User: The target is a STAS/SEC14 domain-containing protein from Reyranella sp.: MPLHWTVDSKERLVITIADGDITRDEAESYIAAVNGAGTHTYRKLFDGSRGDTRMTSEDMLALGVQIRKWQAAGGSNPGPIAVVVPPDKAELLSRVLGILATADRPMRVFSESEPARRWIDSLPK
The starting minibinder is: SFKEKEEELRELLSDPEIRRFFKKNRRYVFLILLVMFDIIADDDDDDDDAEEILKAFLNVFEEVEKE

Predicted complex (target, then binder):
Amino acid sequence: MPLHWTVDSKERLVITIADGDITRDEAESYIAAVNGAGTHTYRKLFDGSRGDTRMTSEDMLALGVQIRKWQAAGGSNPGPIAVVVPPDKAELLSRVLGILATADRPMRVFSESEPARRWIDSLPK
Amino acid sequence: SFKEKEEELRELLSDPEIRRFFKKNRRYVFLILLVMFDIIADDDDDDDDAEEILKAFLNVFEEVEKE
Repeated sequence: MPLHWTVDSKERLVITIADGDITRDEAESYIAAVNGAGTHTYRKLFDGSRGDTRMTSEDMLALGVQIRKWQAAGGSNPGPIAVVVPPDKAELLSRVLGILATADRPMRVFSESEPARRWIDSLPK
Repeated sequence: SFKEKEEELRELLSDPEIRRFFKKNRRYVFLILLVMFDIIADDDDDDDDAEEILKAFLNVFEEVEKE
């Protein structure tokens, strides 16, 4: 599968690796599984450096509505997230995520997985 | 607040260089979508805000994709 994820309930950590073409069905399945496992407040590492998608804006809207419905039942602050992307994409994505970030939810963009993992490990479970 | 974050995002996405980036890099539109929805699922008692954020964000990217 293009999306591979692991949930570590002891460390309260979700690691997701995208490698290949992510379809709408796969994205919906991933989000349902991660949210259904009660990981909303877990620390998250998402490595999208090798991922791609053919989803249209309509697909992404439908996916976003589904995500909204699942997360509306949550009630806790989402955990911090580290995102891994190719080096030439990191600066611009950091600007976008910087707008979205809050003091209660740290977010950072990395160009390699090892620094991203070290940063995530340094944050409270 | 949500309205302030929406305004800042719209201003950033009005930059032609940034628009070209997302037009060529659809995969990162998906990534931002995932991050946005983790953010807007907090204890806010106004459920309409999250859907409005989604619609506003995707409308901007949809305009970029059609150019």

Model: Every structure and effect on binding here is computed, not measured.

User: Do the binder replacements Ile32 to Met and Leu54 to Lys weaken or strengthen predicted binding? Ile32, in helix 2, touches target Val96; Leu54, in helix 3, touches target Leu61 and Gly64.

Model: Neither; the prediction is steady, so the starting design remains the reference. Met32 adds target Leu93 and Leu97, but repulsion between Lys54 and target Arg68 may offset that.

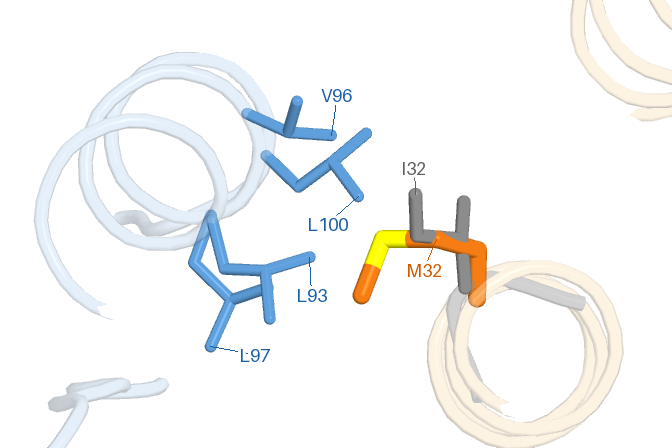
Ile32 to Met, old side chain gray and new orange, with target Leu93, Val96 and Leu97 in blue. Throughout, dashed lines are the polar contacts of just the one model drawn; the text counts only contacts that most of the models share.

User: Would Phe30 to Arg and Ile39 to Leu, in helix 2, make a weaker binder? Phe30 meets target Ile22, Ala27, Met55 and Leu63; Ile39 meets target Leu100 and Met107.

Model: Predicted stronger, in fact, and both enter the reference. The binder shifts, Arg30 hydrogen-bonds to target Ser57, and Leu39 meets target Ala101, Arg105 and Met107. The new seating may compensate for the ring's lost packing.

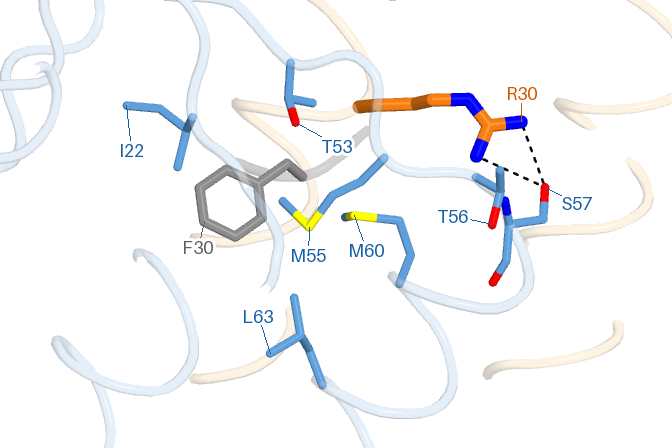
Phe30 to Arg, with target Met55 and Ser57.

User: What would you anticipate from Glu51 to Lys and Leu54 to Val, in helix 3? Glu51 touches target Val65; Leu54 still touches target Leu61 and Gly64.

Model: A predicted improvement, so both join the reference. Val54 keeps those contacts, while Lys51 adds target Leu61, perhaps covering this hydrophobic patch with its long carbon chain.

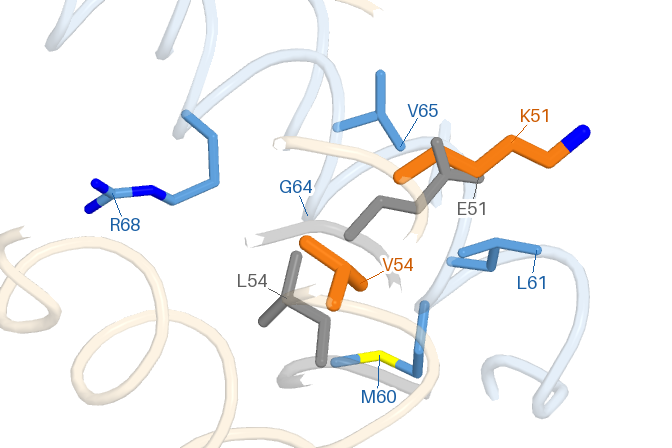
Leu54 to Val and Glu51 to Lys, with target Leu61, Gly64 and Val65.

User: Tighter, looser or the same with Tyr28 to Trp and Ala50 to Phe? Helix 2's Tyr28 hydrogen-bonds to target Gly48's backbone and contacts target Gly51, Val85, Pro86, Lys89 and Leu93; helix 3's Ala50 grazes target Val65 and Arg68.

Model: Looser, as modelled. Phe50 reaches target Gly64 and Arg68, but Trp28 loses target Gly48 and Gly51. Either ring may be too bulky.

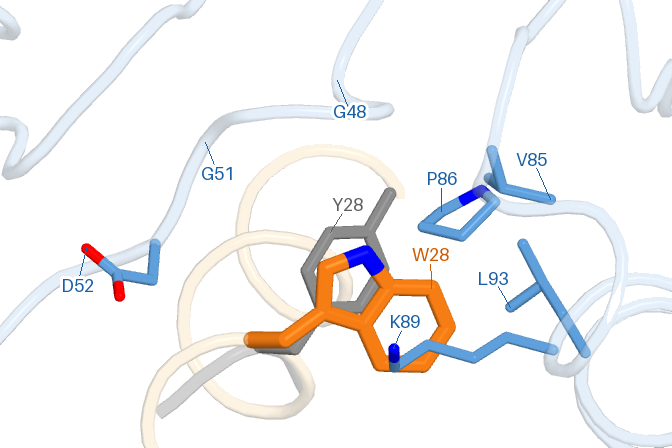
Tyr28 to Trp, with target Gly48 and Pro86.

User: Rate Tyr28 to Leu with Asp47 to Tyr for predicted affinity. Tyr28 has its bond to target Gly48; helix 3's Asp47 touches target Lys69.

Model: Null, most likely; the reference stands. Leu28 keeps only target Pro86 and Lys89, and Tyr47 finds no stable partner, suggesting Tyr28's bond is dispensable.

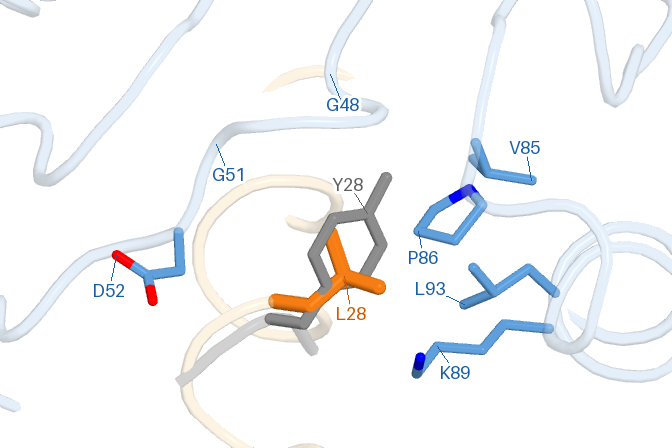
Tyr28 to Leu, with target Pro86 and Lys89.

User: Do Phe37 to Tyr and Glu62 to Asn strengthen the hold? Helix 2's Phe37 lies against target Met60, Gly64 and Ile67; helix 3's Glu62 hydrogen-bonds to target Ser57.

Model: No, predicted binding gets far weaker. Those contacts persist, and Tyr37 adds a hydrogen bond to target Met60's backbone. Burying a hydroxyl may cost more than that bond repays.

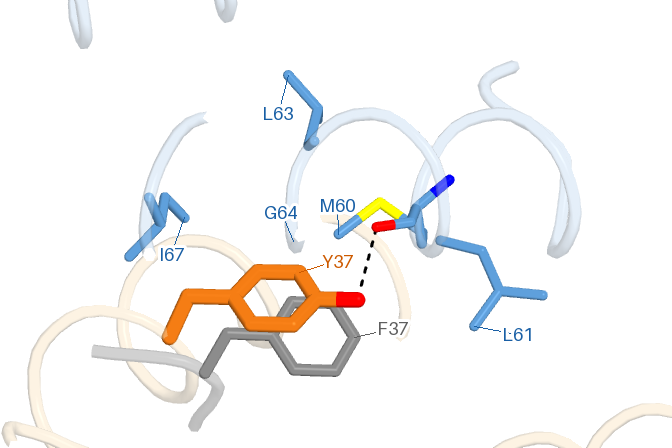
Phe37 to Tyr, with target Met60, Gly64 and Ile67.

User: Do Leu12 to Ala and Asp47 to Asn weaken or strengthen binding? Helix 1's Leu12 touches target Arg95, Val96 and Ile99; Asp47 touches target Lys69.

Model: Neither, by prediction, and the reference stays. Both new residues only brush the target. A new salt bridge from binder Glu17 to target Arg95 may compensate.

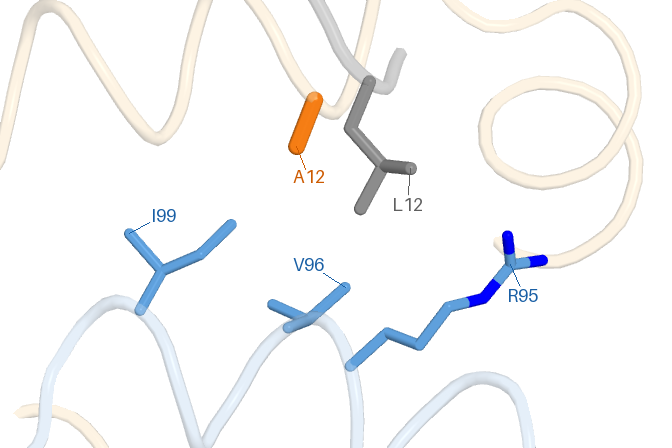
Leu12 to Ala, with target Arg95, Val96 and Ile99.

User: Might Arg27 to Glu and Leu58 to Phe make a weaker binder? Helix 2's Arg27 salt-bridges target Asp52 and shares a backbone hydrogen bond with target Thr53; helix 3's Leu58 touches target Met60 and Leu61.

Model: Yes, far weaker in the prediction. The binder moves, Glu27 only skims the target, and Phe58 has no lasting contact. Repulsion from target Asp52 plausibly contributes.

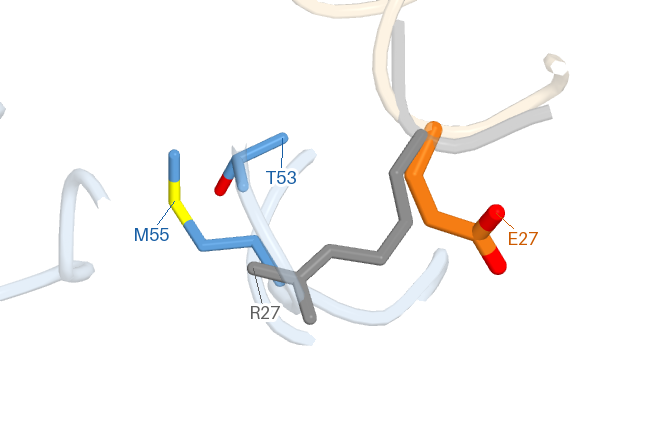
Arg27 to Glu, the old binder overlaid on the new pose, with target Thr53 and Met55.

User: What would you expect from Leu12 to Tyr and Val54 to Trp? Leu12 meets target Arg95, Val96 and Ile99; Val54 meets target Leu61 and Gly64.

Model: A predicted decline, although Tyr12 and Trp54 hydrogen-bond to the target backbone at Leu92 and Met60, respectively. Trp54 loses target Gly64 and may fit poorly so close to the helix.

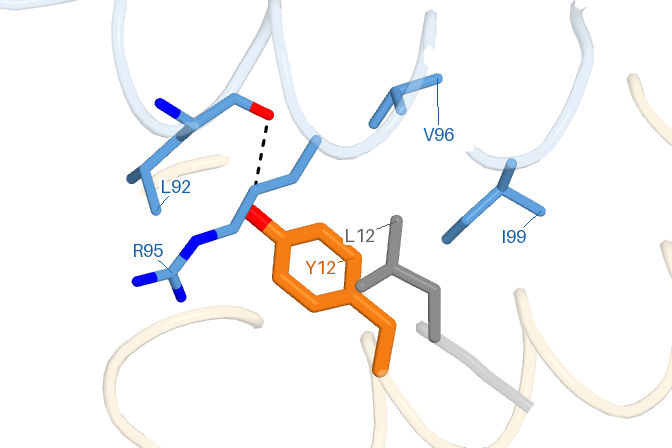
Leu12 to Tyr, with target Leu92 and Arg95.

User: Your verdict on Phe22 to Trp and Asp45 to Tyr? Helix 2's Phe22 touches target Val96; Asp45, in a loop, grazes target Ala72.

Model: The same predicted binding, so neither is kept. Trp22 retains target Val96 and Tyr45 rests on target Ala72; the extra bulk apparently adds little.

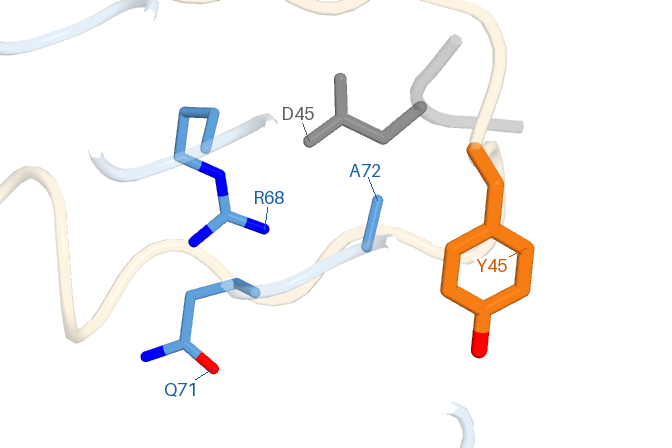
Asp45 to Tyr, with target Gln71 and Ala72.

User: Are Tyr28 to Phe and Ile40 to Val positive, negative or null? Tyr28 bonds to target Gly48; loop residue Ile40 holds target Arg68 through packing and a backbone hydrogen bond.

Model: Null for predicted affinity, leaving the reference unchanged. Val40 preserves both interactions. Phe28 loses its bond but keeps target Val85, Pro86, Lys89 and Leu93, so the hydroxyl again seems optional.

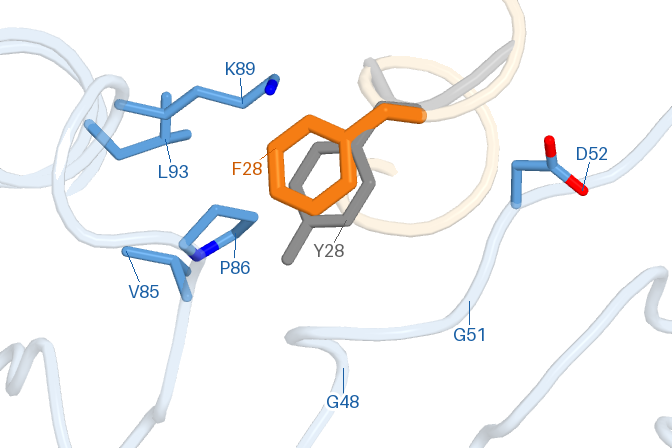
Tyr28 to Phe, with target Gly48 and Val85.

User: Do Arg27 to Lys and Leu33 to Glu strengthen the hold? Arg27 contacts target Asp52, Thr53 and Arg54; helix 2's Leu33 touches target Met60.

Model: No, computed binding gets much weaker. Lys27 touches only target Asp52, without the salt bridge, and Glu33 puts a charge against hydrophobic target Met60. Either could be responsible.

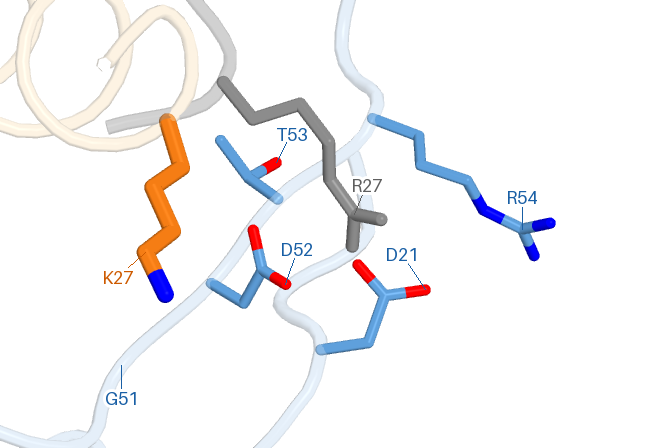
Arg27 to Lys, with target Asp52, Thr53 and Arg54.

User: Do Leu39 to Phe and Leu58 to Ile weaken or strengthen binding? Leu39 now touches target Leu97, Leu100 and Met107; Leu58 touches target Met60 and Leu61.

Model: They weaken it, as modelled. Ile58 keeps its partners, while Phe39 trades the target leucines for Ile81 and Arg105, suggesting the ring sits less comfortably.

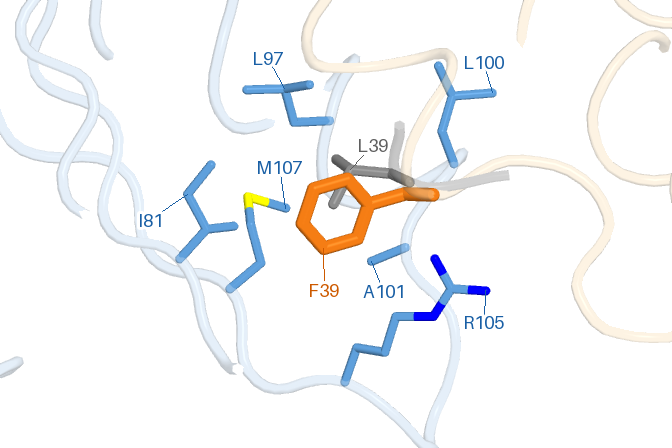
Leu39 to Phe, with target Ile81, Arg105 and Met107.

User: Would Leu31 to Arg and Leu34 to Ile, in helix 2, make a weaker binder? Leu31 meets target Ile22, Gly51 and Asp52; Leu34 meets target Met60, Leu63 and Ile67.

Model: Yes, far weaker by prediction. The binder cannot be placed reliably, so its contacts are unknown. Forcing a long, charged side chain into a leucine's space is one possible cause.

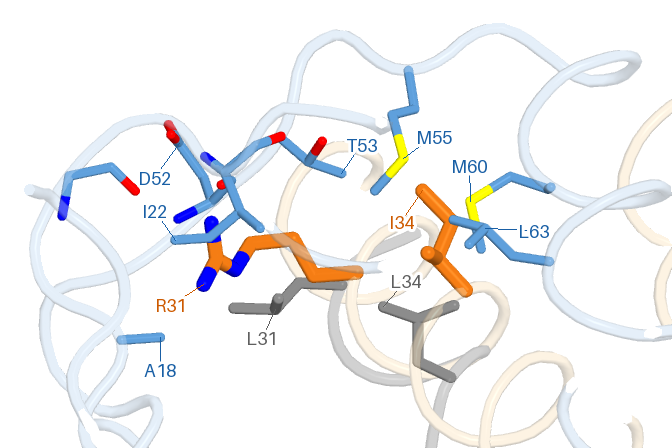
Leu31 to Arg and Leu34 to Ile, overlaid on the earlier pose, with target Ile22 and Leu63.

User: What do you anticipate from Asn25 to Asp and Ile40 to Glu? Helix 2's Asn25 touches target Lys89; Ile40 holds target Arg68.

Model: A large predicted decline, despite a salt bridge from Asp25 to target Lys89. Glu40 leaves target Arg68 to hydrogen-bond with target Thr102, possibly unsettling an already acidic binder loop.

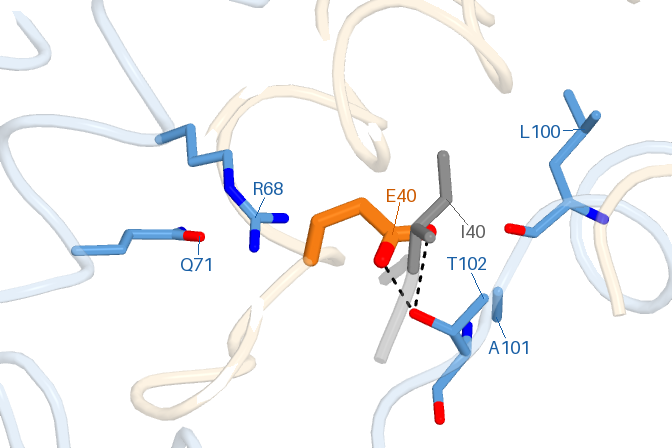
Ile40 to Glu, with target Arg68 and Thr102.

User: Tighter, looser or the same with Leu34 to Phe and Leu39 to Pro? Leu34 contacts target Met60, Leu63 and Ile67; Leu39 contacts target Leu97, Leu100 and Met107.

Model: Far looser, as computed. Phe34 meets target Ala27, Tyr30, Ile31, Met55 and Met60, but Pro39 merely grazes target Ile67. Proline gives up packing and may distort the helix end.

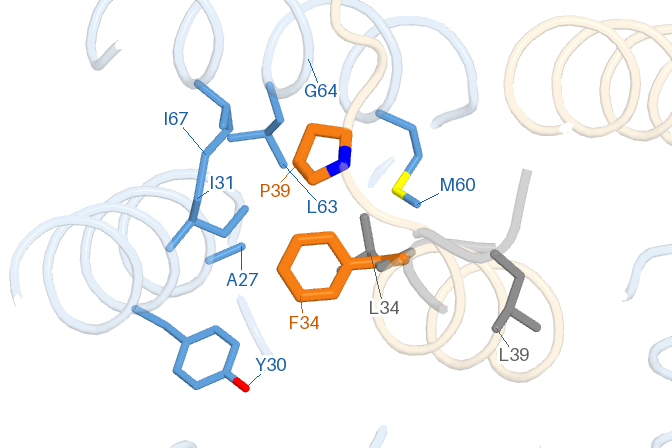
Leu34 to Phe and Leu39 to Pro, with target Tyr30, Met60 and Ile67.

User: Rate Ile32 to Met with Glu62 to Asp. Ile32 now touches target Leu93 and Leu97; Glu62 hydrogen-bonds to target Ser57.

Model: Positive for predicted affinity, and both join the reference. Met32 meets target Val85 and Leu93, while Asp62 keeps the bond. Flexible methionine may fit better, though this round cannot separate the replacements.

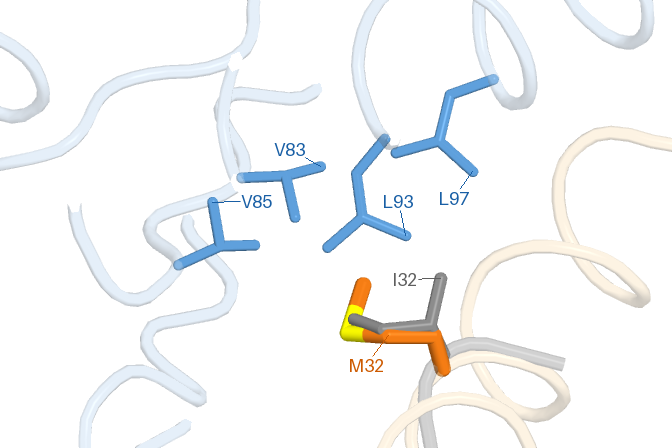
Ile32 to Met, with target Val85 and Leu93.

User: Do Tyr28 to Trp and Met36 to Phe strengthen the hold? Tyr28 contacts target Gly48, Val85, Pro86, Lys89 and Leu93; helix 2's Met36 contacts target Val96, Leu97 and Leu100.

Model: No, predicted binding weakens. Trp28 keeps the hydrogen bond to target Gly48 but loses target Leu93, which Phe36 gains. The larger rings may crowd this patch.

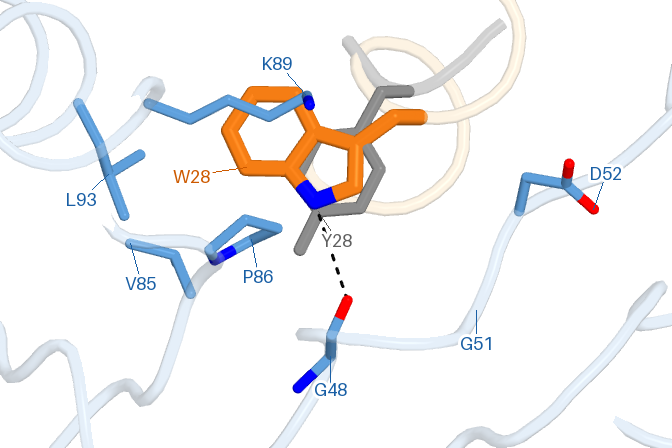
Tyr28 to Trp, with target Gly48 and Leu93.

User: Do Ile18 to Met and Met36 to Phe weaken or strengthen binding? Helix 2's Ile18 touches target Leu92; Met36 touches target Val96, Leu97 and Leu100.

Model: They weaken it, by prediction. Met18 adds target Arg95 and Phe36 keeps its partners, but binder Val35 and Leu39 lose target Val83 and Leu97, respectively. The ring may displace its neighbours.

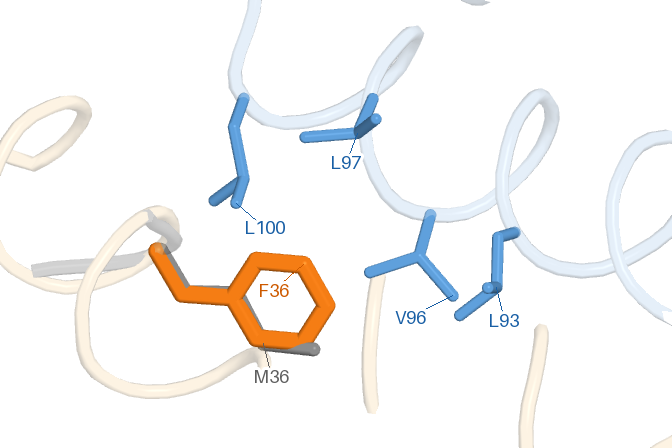
Met36 to Phe, with target Val96, Leu97 and Leu100.

User: Which design is best overall?

Model: The one carrying Phe30 to Arg, Ile32 to Met, Ile39 to Leu, Glu51 to Lys, Leu54 to Val and Glu62 to Asp. Its interface is confidently modelled, and its predicted binding is far better than the start's: SFKEKEEELRELLSDPEIRRFFKKNRRYVRLMLLVMFDLIADDDDDDDDAKEIVKAFLNVFDEVEKE

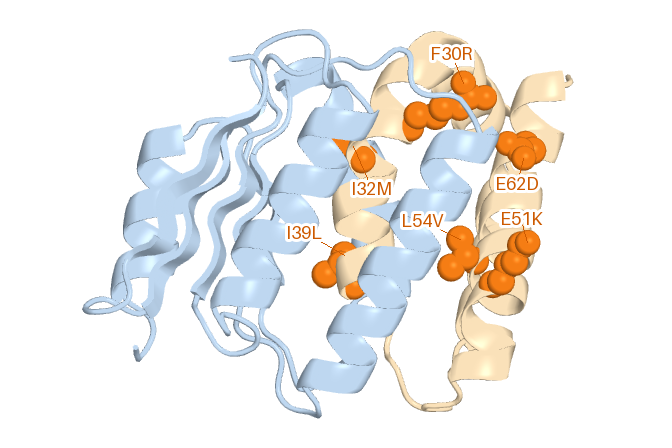
The final complex, target pale blue and binder pale orange, with replaced side chains as orange spheres.

User: What does this target want from a binder?

Model: The predictions favor a largely hydrophobic helix 2. Binder Met32, Met36 and Leu39 supply non-aromatic packing around target Leu93, Leu97 and Leu100; binder Leu33, Leu34 and Phe37 cover target Met60; and Leu31 meets target Ile22. From helix 3, compact Val54, Lys51 and Leu58 cover target Leu61. Polar links complete the interface: binder Arg27 to target Asp52, Arg30 to target Met55's backbone, and Asp62 to target Ser57. Binder position 28 accepts Tyr, Phe or Leu.

Replacements come in pairs, so individual blame is uncertain. Still, the predictions disfavor binders with Trp at 28 or 54, Phe at 36 or 39, Pro at 39, Tyr at 37, charge at 31, 33 or 40, or no arginine at 27.